Client: The target is an MPN domain-containing protein from Pseudomonadota, possibly one domain of a longer chain. The binder is a nanobody, and residues are counted straight along each chain, not by an antibody scheme.
Target sequence: MFTEKEVRFIALAHKIVARRLITSDSMSSPALMHEYLFTKLAVLEHEVFLLILLDNQHRIIESVEISRGTIDQASVYPREVVKTALQYNAAVVMFAHNHPSGVAEPSRADHQITERLQAALGLVDIRVLDHFVVGGETIISFAERGYL
Starting nanobody: QVQLQESGGGLVQPGGSLRLSCAASGLTGSITFMGWFRQAPGKEREFVAMIFWRDGSTDYADSVKGRFTISRDNGKNTVYLQMDSLKPEDTAVYYCAALRVRPGDYLGLDFLRSWGQGTQVTVSS

Here is the predicted structure of the unmutated complex.
């Protein structure tokens, strides 16, 4: 677990990274995305599921918290994800969530919800680029693991 | 292991200036963030300034804005804190901190988050 001093340092770092990520339009910087997600999610004591909305040039439009608490089919609703993506006129999306346990390995439920959301968004021509899982000091990409 | 070495503290009169340095050693890769915290007697450690290594972006505590400047040496893992217009309220032990976000499946926060020994800054008339 992170100390109070570490949480403060990470929160300050997140302010800088978040500003740079939004203003720099950079999917050309995977490191900046990892820095953003780590600083946003790693220190949380509860699960959060993020929908990251991208335009045609893969620039971030917005990051929206879809769910808090246990992430599963009962708490993450495809209807709401599709609605949100359409409201922001997203061309592409990514997902991210954290495991407060500190274990970043995706669960079976994580795979199931990812497949379900990908199918739902596919019907409206919105592509899922990746799903990131943050656990402790580790971040795992579904795309890098071949899960997408 | 990563080690942080602060230096440059001392005794100075109000209105004076000091320049603190912090050198990081033992790294196997790039620092992502470096910054300064301080702790006055009987008080909790507070944030002073931070720099993002990738592009040089900075942030400061309100109490030091306009008086303190954080900078880095591009060719070294070294950060500086230029402190001008010093006040008795700036008296504290100043600590350097660093954070590295590793690429790939592992992000090594604790690997690089070590507090240095600190350097004493005393501002008195």
């Amino acid at each position: 677990m992170f100390t109070e001093k570490e949480v403060r340092f990470i929160a300050l770092a997140h302010k800088i990274v978040a500003r740079r990520l939004i203003t720099s339009d950079s999917m050309s910087s995977p490191a900046l995305m990892h820095e953003y997600l780590f600083t946003k999610l790693a220190v949380l004591e509860h699960e959060v599921f993020l929908l990251i909305l991208l335009d045609n040039q893969h620039r971030i439009i917005e990051s929206v918290e879809i769910s808090r608490g246990t992430i599963d089919q009962a708490s993450v609703y495809p209807r709401e994800v599709v609605k949100t993506a359409l409201q922001y006129n997203a061309a592409v999306v990514m997902f991210a969530h954290n495991h407060p346990s500190g274990v970043a390995e995706p669960s079976r439920a994580d795979h199931q919800i990812t497949e379900r959301l990908q199918a739902a968004l596919g019907l409206v021509d919105i592509r899922v680029l990746d799903h990131f899982v943050v656990g402790g000091e580790t971040i795992i990409s579904f795309a890098e693991r071949g899960y997408l | 292991q990563v080690q942080l070495q602060e230096s440059g503290g001392g005794l100075v009169q109000p209105g004076g200036s000091l320049r603190l340095s912090c050198a990081a050693s033992g790294l196997t890769g790039s620092i992502t963030f470096m910054g300064w915290f301080r702790q006055a007697p009987g008080k909790e450690r507070e944030f002073v300034a931070m720099i993002f290594w990738r592009d040089g972006s900075t942030d400061y505590a309100d109490s030091v804005k306009g008086r303190f400047t954080i900078s880095r040496d591009n060719g070294k893992n070294t950060v500086y804190l230029q402190m001008d217009s010093l006040k008795p309220e700036d008296t504290a032990v100043y600590y350097c901190a660093a954070l590295r976000v590793r690429p790939g499946d592992y992000l090594g926060l604790d690997f690089l988050r070590s507090w240095g020994q600190g350097t004493q800054v005393t501002v008195s008339s």

Consultant: Everything I say about structures and outcomes, good or bad, is a computed prediction of the interface, not a laboratory measurement.

Client: Take p.Asp105Pro with p.Leu107Gly, both in CDR3. Say what the pair does to the predicted interaction with the target.

Consultant: The start has no reliably placed binding mode, so neither old residue has a dependable contact. The prediction shows nothing notable: the variant ranks about level, and the start remains the running best. The new Pro105 and Gly107 have no trustworthy placement either, so contacts can't explain the result.

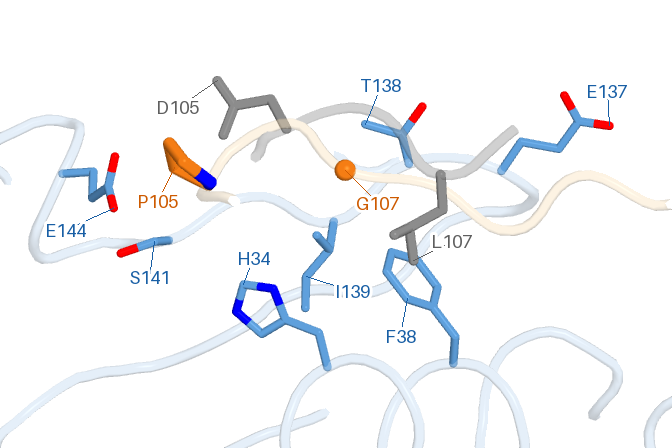
Close-up of p.Asp105Pro and p.Leu107Gly near the target's His34, Phe38, Glu137 and Ile139, with old side chains gray, new ones orange and target residues blue. The close-ups each come from a single predicted structure, whose polar contacts are dashed; the text counts only contacts that most of the models share.

Client: Next, p.Phe33Leu in CDR1 with p.Leu109Pro in CDR3, again on the start. Does this variant weaken or strengthen the predicted association?

Consultant: Neither original residue has a dependable contact to lose. The variant is predicted to weaken the association, so the start stays. Leu33 and Pro109 are not confidently placed. Losing an aromatic ring at 33 or gaining a rigid proline at 109 could each plausibly hurt, but the pair doesn't separate them.

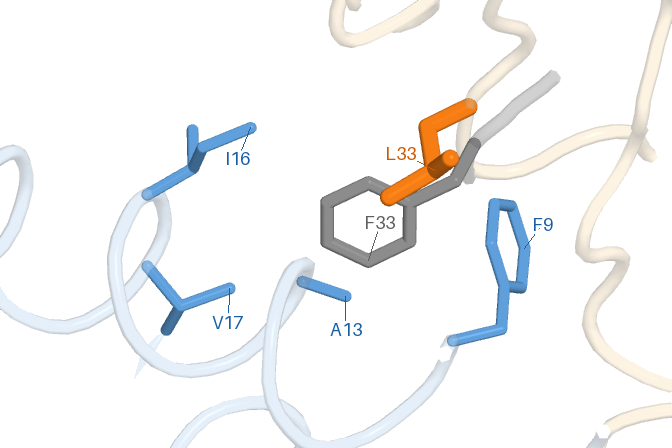
Close-up of p.Phe33Leu near the target's Phe9, Ala13, Ile16 and Val17.

Client: Keep p.Phe33Leu but pair it with p.Leu109Ser. The old contacts are as uncertain as before. Would this variant outcompete the running best?

Consultant: No, it would plausibly lose, by prediction, and the start is kept. Leu33 and Ser109 still lack a reliable placement. Serine is smaller and more polar than leucine, which may not suit position 109, but the shared change at 33 could equally be responsible.

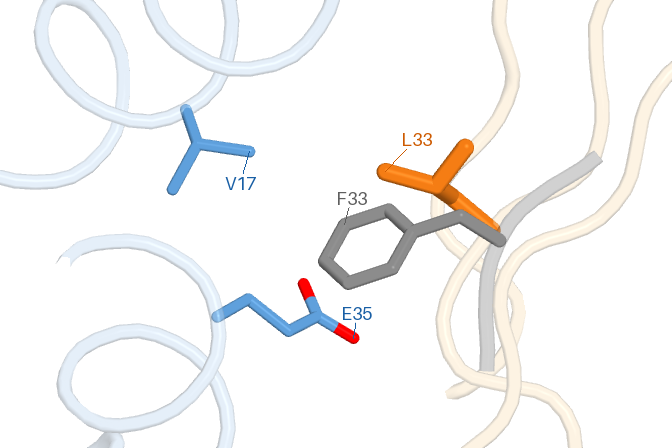
Close-up of p.Phe33Leu near the target's Val17 and Glu35, with the old binder laid onto the new pose.

Client: Two CDR3 neighbours now: p.Ala98Met and p.Leu99Asp. Neither old residue has an established contact. Could you check whether they give the target a stronger partner than the running best?

Consultant: No, a weaker one is predicted, and the start carries on. Met98 and Asp99 gain no dependable contact. Asp99 puts a charge where a greasy side chain was, a plausible cost, though the enlarged residue 98 can't be ruled out.

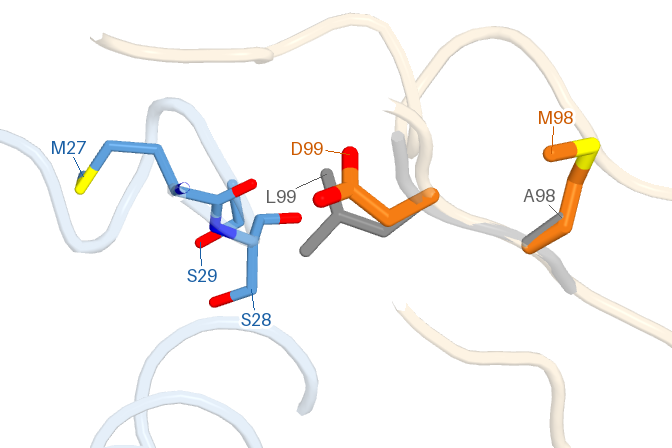
Close-up of p.Ala98Met and p.Leu99Asp near the target's Met27, Ser28 and Ser29, with the old binder laid onto the new pose.

Client: And a single substitution, p.Asp110His in CDR3, where Asp110 also has no settled contact? Would ordering it give me a better binder than I have now?

Consultant: No, a worse binder is predicted, so the start stands. His110 isn't reliably placed. The substitution removes a negative charge, which may matter, but no contact confirms that.

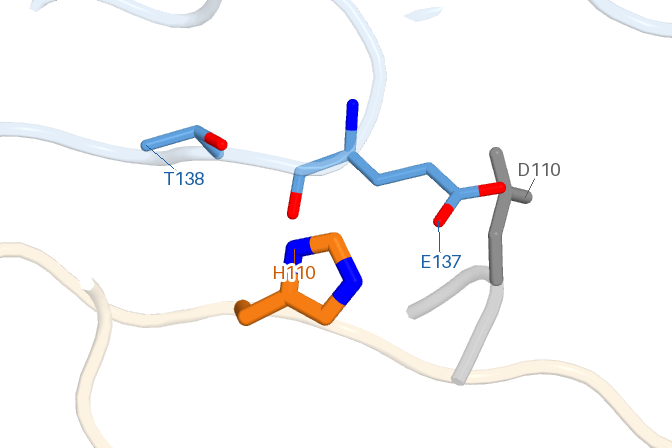
Close-up of p.Asp110His near the target's Glu137 and Thr138, with the old binder laid onto the new pose.

Client: Move to CDR2: p.Phe52Tyr, still on the start, with no dependable contact for Phe52. Say what it does to the predicted interaction.

Consultant: It tightens the interaction by a large margin and becomes the running best. A confident binding mode now appears. Tyr52 lies against the target's Ile16, Val17, Arg20 and Glu35, and hydrogen-bonds to Glu35. The likely reason is that tyrosine keeps phenylalanine's ring while adding a polar hydroxyl.

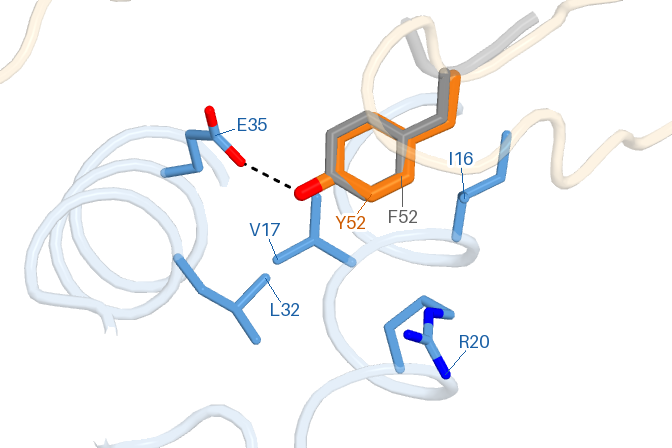
Close-up of p.Phe52Tyr near the target's Ile16, Val17, Arg20, Leu32 and Glu35.

Client: On that Tyr52 design, take p.Met50Ile, also in CDR2. Met50 nestles against the target's Phe9, Leu12, Ala13 and Ile16. Is the association predicted to weaken or strengthen?

Consultant: Neither; the two rank about level, and the Tyr52 design remains the running best. Ile50 covers the same four target residues, plausibly because both side chains are hydrophobic. Elsewhere, CDR3 trades contacts: Leu99 and Phe111 reach the target's Ile10, while Gly104 loses a backbone hydrogen bond to His34.

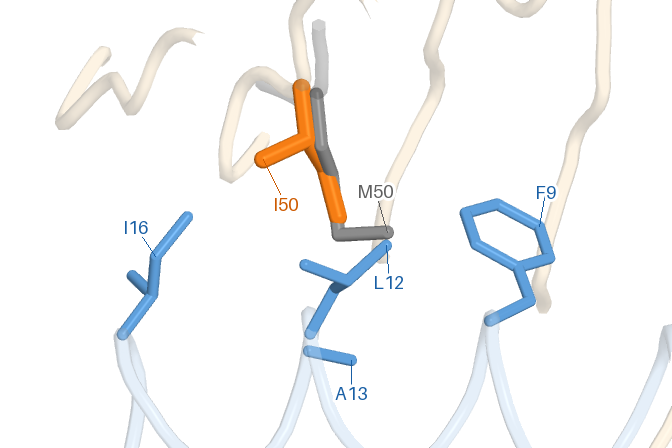
Close-up of p.Met50Ile near the target's Phe9, Leu12, Ala13 and Ile16.

Client: Then p.Asp55Asn on the same running best. Asp55, in CDR2, forms a salt bridge with the target's Arg20. Would this variant outcompete it?

Consultant: No, it would plausibly lose, and the predicted drop is large. The running best is unchanged. With Asn55 there is no longer a confident binding mode. Asparagine is similar in size but uncharged, so losing the charge pairing with Arg20 is the likely reason.

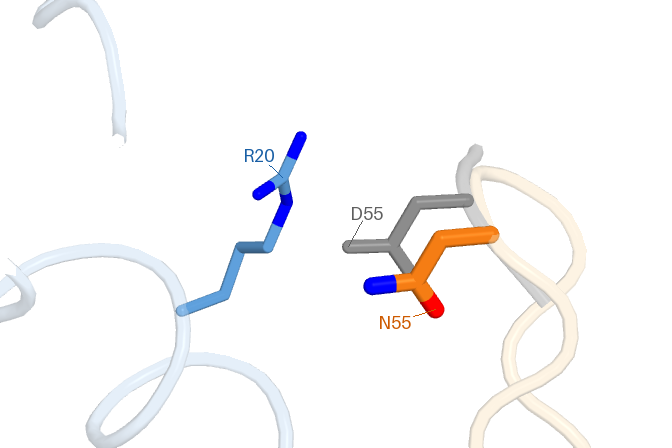
Close-up of p.Asp55Asn near the target's Arg20.

Client: What about p.Phe33Ala together with p.Tyr52Phe? Phe33 packs against the target's Ala13 and Val17, and Tyr52 has the contacts you described. Does the target get a stronger partner?

Consultant: No, a much weaker one is predicted, and the Tyr52 design stays. Neither Ala33 nor Phe52 has a reliable placement. Returning residue 52 to phenylalanine simply undoes the earlier large gain, so that alone could account for the fall. Any added cost from shrinking residue 33 isn't isolated.

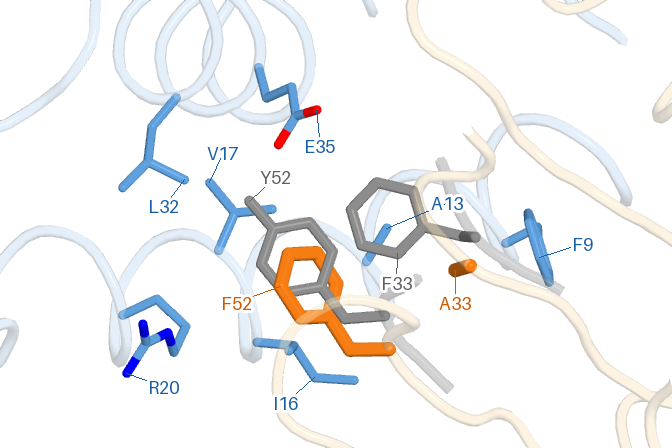
Close-up of p.Phe33Ala and p.Tyr52Phe near the target's Phe9, Ala13, Ile16, Val17, Arg20, Leu32 and Glu35.

Client: Try p.Gly35Arg in CDR1. Gly35 only grazes the target's Phe9. Would ordering this variant give me a better binder?

Consultant: No, a far worse binder is predicted, and the running best holds. The confident binding mode disappears, leaving no dependable contact for Arg35. A long, charged side chain probably doesn't fit where glycine sits close to the target.

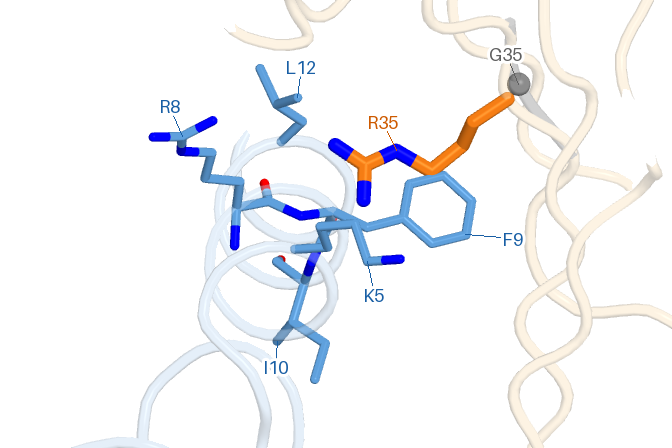
Close-up of p.Gly35Arg near the target's Lys5, Arg8, Phe9, Ile10 and Leu12, with the variant laid onto the earlier design's pose.

Client: Now p.Tyr52Arg with p.Leu99Val. Tyr52 still holds its contacts with Ile16, Val17, Arg20 and Glu35 of the target, and Leu99 rests on the target's Phe9. Say what the pair does to the predicted interaction.

Consultant: It loosens the interaction severely, so the Tyr52 design remains. Arg52 and Val99 have no confident placement. Arginine lacks tyrosine's ring and brings positive charge near the target's Arg20, a plausible problem, but the trimmed residue 99 may contribute too.

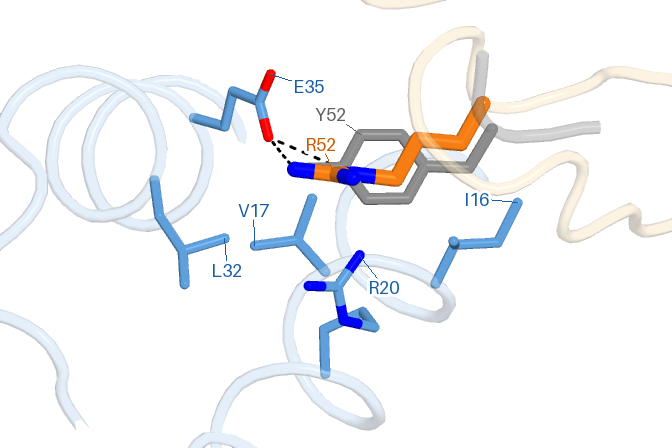
Close-up of p.Tyr52Arg near the target's Ile16, Val17, Arg20, Leu32 and Glu35.

Client: Bring back p.Met50Ile and add p.Tyr106Lys in CDR3. Met50 covers Phe9, Leu12, Ala13 and Ile16 of the target; Tyr106 makes only a marginal contact with its Glu137. Is the association predicted to weaken or strengthen?

Consultant: It strengthens, by a plain margin, and this variant becomes the running best. Ile50 keeps the same neighbours, while Lys106 makes a slight contact with the target's Glu144. Since p.Met50Ile alone ranked level, the gain points to Lys106, perhaps through its positive charge near an acidic residue. The contact is too slight to be sure.

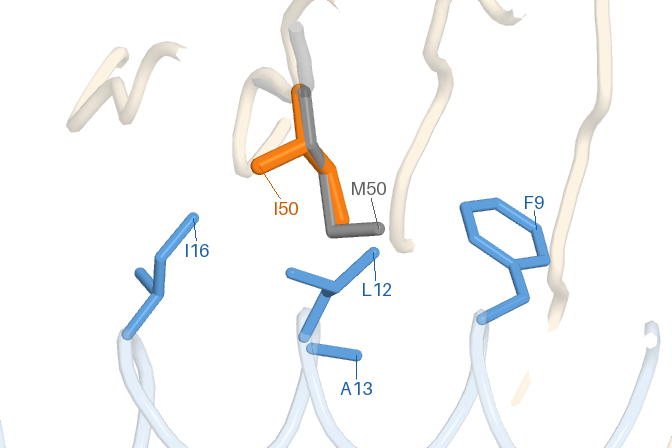
Close-up of p.Met50Ile near the target's Phe9, Leu12, Ala13 and Ile16.

Client: On that design, consider p.Ser30Ile in CDR1 with p.Ala97Ile and p.Leu107Ser in CDR3. Ala97 touches the target's Phe9; Ser30 and Leu107 have no steady contact. Would this variant outcompete the running best?

Consultant: Yes, plausibly it would, with a large predicted advantage, and it takes over as the running best. Ile97 stays on Phe9, Ser107 just reaches the target's Glu144 and Arg145, and Ile30 still has no steady contact. The binding pose also shifts: Leu99 now packs on the target's Phe38, and Lys106's backbone hydrogen-bonds to Arg145. More hydrophobic surface at 97 may help, but the three substitutions can't be separated.

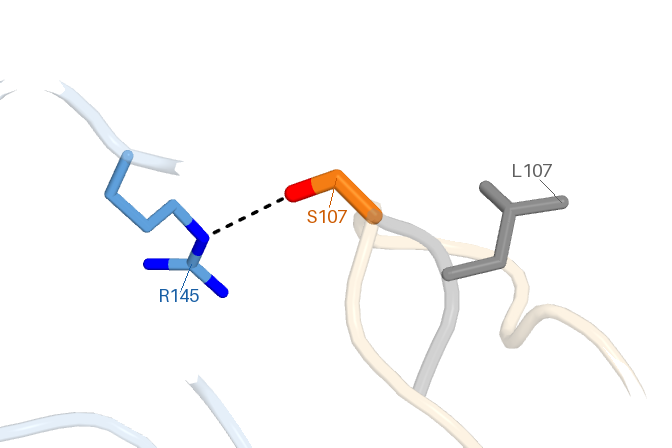
Close-up of p.Leu107Ser near the target's Arg145.

Client: Now p.Gly35Glu with p.Phe111Ile on this newest design. Gly35 barely meets the target's Phe9. Phe111, in CDR3, packs among the target's His34, Glu35, Phe38 and Ile139, with a backbone-to-backbone hydrogen bond to Glu137. Does that make a stronger partner?

Consultant: No, a far weaker one is predicted, and the running best is retained. No confident placement survives for Glu35 or Ile111. A bulky charge replacing glycine and the loss of an aromatic ring are both plausible causes, and this pair doesn't divide the blame.

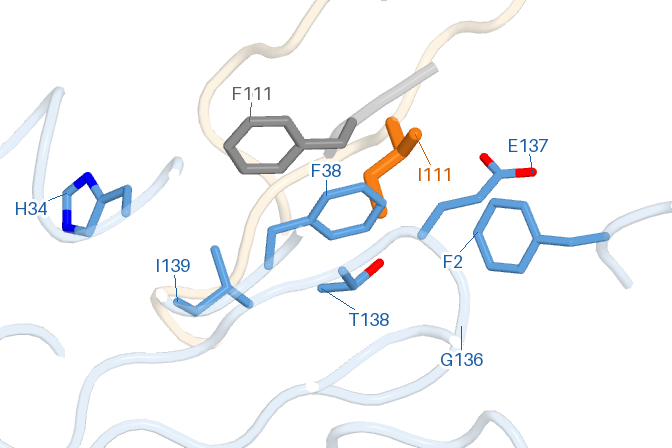
Close-up of p.Phe111Ile near the target's His34, Phe38, Glu137 and Ile139, with the variant laid onto the earlier design's pose.

Client: And p.Asp55Ser, p.Asp59Ser and p.Phe111Leu together? Asp55 pairs with the target's Arg20, Asp59, also in CDR2, lightly touches its Leu12, and Phe111 has the contacts just described. Would ordering this give me a better binder?

Consultant: No, a far worse binder is predicted, so nothing carries forward. None of the three new residues is reliably placed. Serine can't replace aspartate's charge opposite Arg20, which probably hurts, but the lost ring at 111 and the change at 59 remain entangled with it.

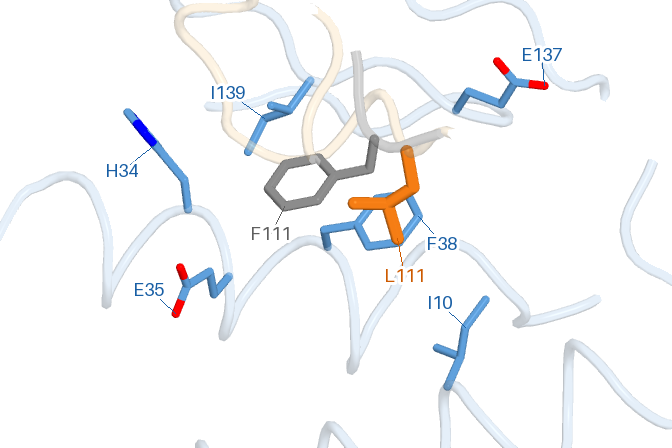
Close-up of p.Phe111Leu near the target's His34, Glu35, Phe38, Glu137 and Ile139, with the variant laid onto the earlier design's pose.

Client: Then p.Tyr52Phe with p.Asp55Asn. Tyr52 packs on the target's Ile16, Val17 and Glu35 and hydrogen-bonds to Glu35; Asp55 holds the salt bridge with Arg20. Say what this does to the predicted interaction.

Consultant: It loosens the interaction greatly, and the running best is unchanged. Phe52 now packs on the target's Leu32 and Glu35 without the hydrogen bond, and Asn55 has no steady contact. Losing both polar anchors is the likely reason, though their shares can't be divided here.

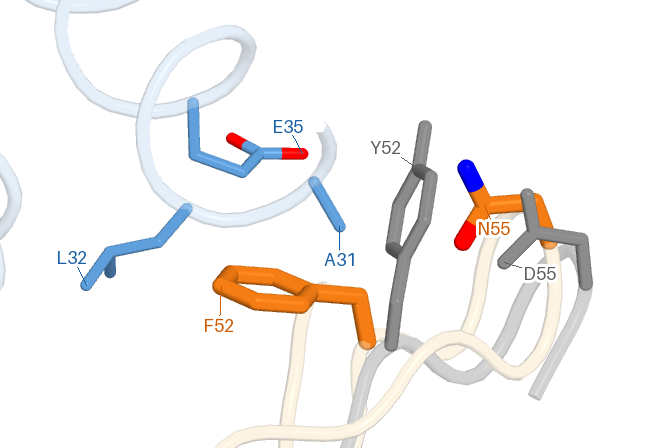
Close-up of p.Tyr52Phe and p.Asp55Asn near the target's Ala31, Leu32 and Glu35, with the old binder laid onto the new pose.

Client: Which design stands at the end?

Consultant: The one that added Ile30, Ile97 and Ser107 to Tyr52, Ile50 and Lys106. It is predicted to be far better than the start.
Final nanobody: QVQLQESGGGLVQPGGSLRLSCAASGLTGIITFMGWFRQAPGKEREFVAIIYWRDGSTDYADSVKGRFTISRDNGKNTVYLQMDSLKPEDTAVYYCIALRVRPGDKSGLDFLRSWGQGTQVTVSS

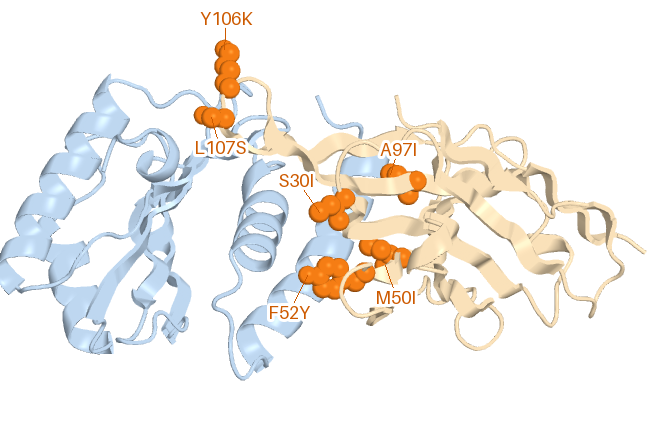
The whole final complex, with the target pale blue, the binder pale orange and the side chains that differ from the start shown as orange spheres.

Client: So what does this target want from a binder?

Consultant: The predictions favor a hydrophobic centre framed by well-placed charges. Binder residues Phe33, Ile50 and Ile97 cover the target's Phe9 region. Position 50 accepts methionine or isoleucine; leucine and alanine at 33 appear only in losing combinations, so keeping phenylalanine is prudent, not proven.

At 52, keep tyrosine: it offers both a ring and a hydrogen bond to the target's Glu35, and phenylalanine falls short. At 55, keep aspartate to pair with the target's Arg20; neutral asparagine alone is predicted to be costly. At 35, keep glycine, since arginine alone does badly.

In CDR3, Phe111 and Leu109 pack on the target's His34 and Ile139. Smaller or non-aromatic replacements there fare poorly, but always alongside other changes. Keep Asp110, which hydrogen-bonds to the target's Thr138 in the final model; histidine is predicted to be worse. Lysine at 106 looks helpful, while 107 seems tolerant. Arg113, untested, forms salt bridges with the target's Glu6 and Glu137, so it merits caution.

Above all, avoid removing charge opposite Arg20, stripping the hydroxyl from Tyr52, or forcing bulk into position 35.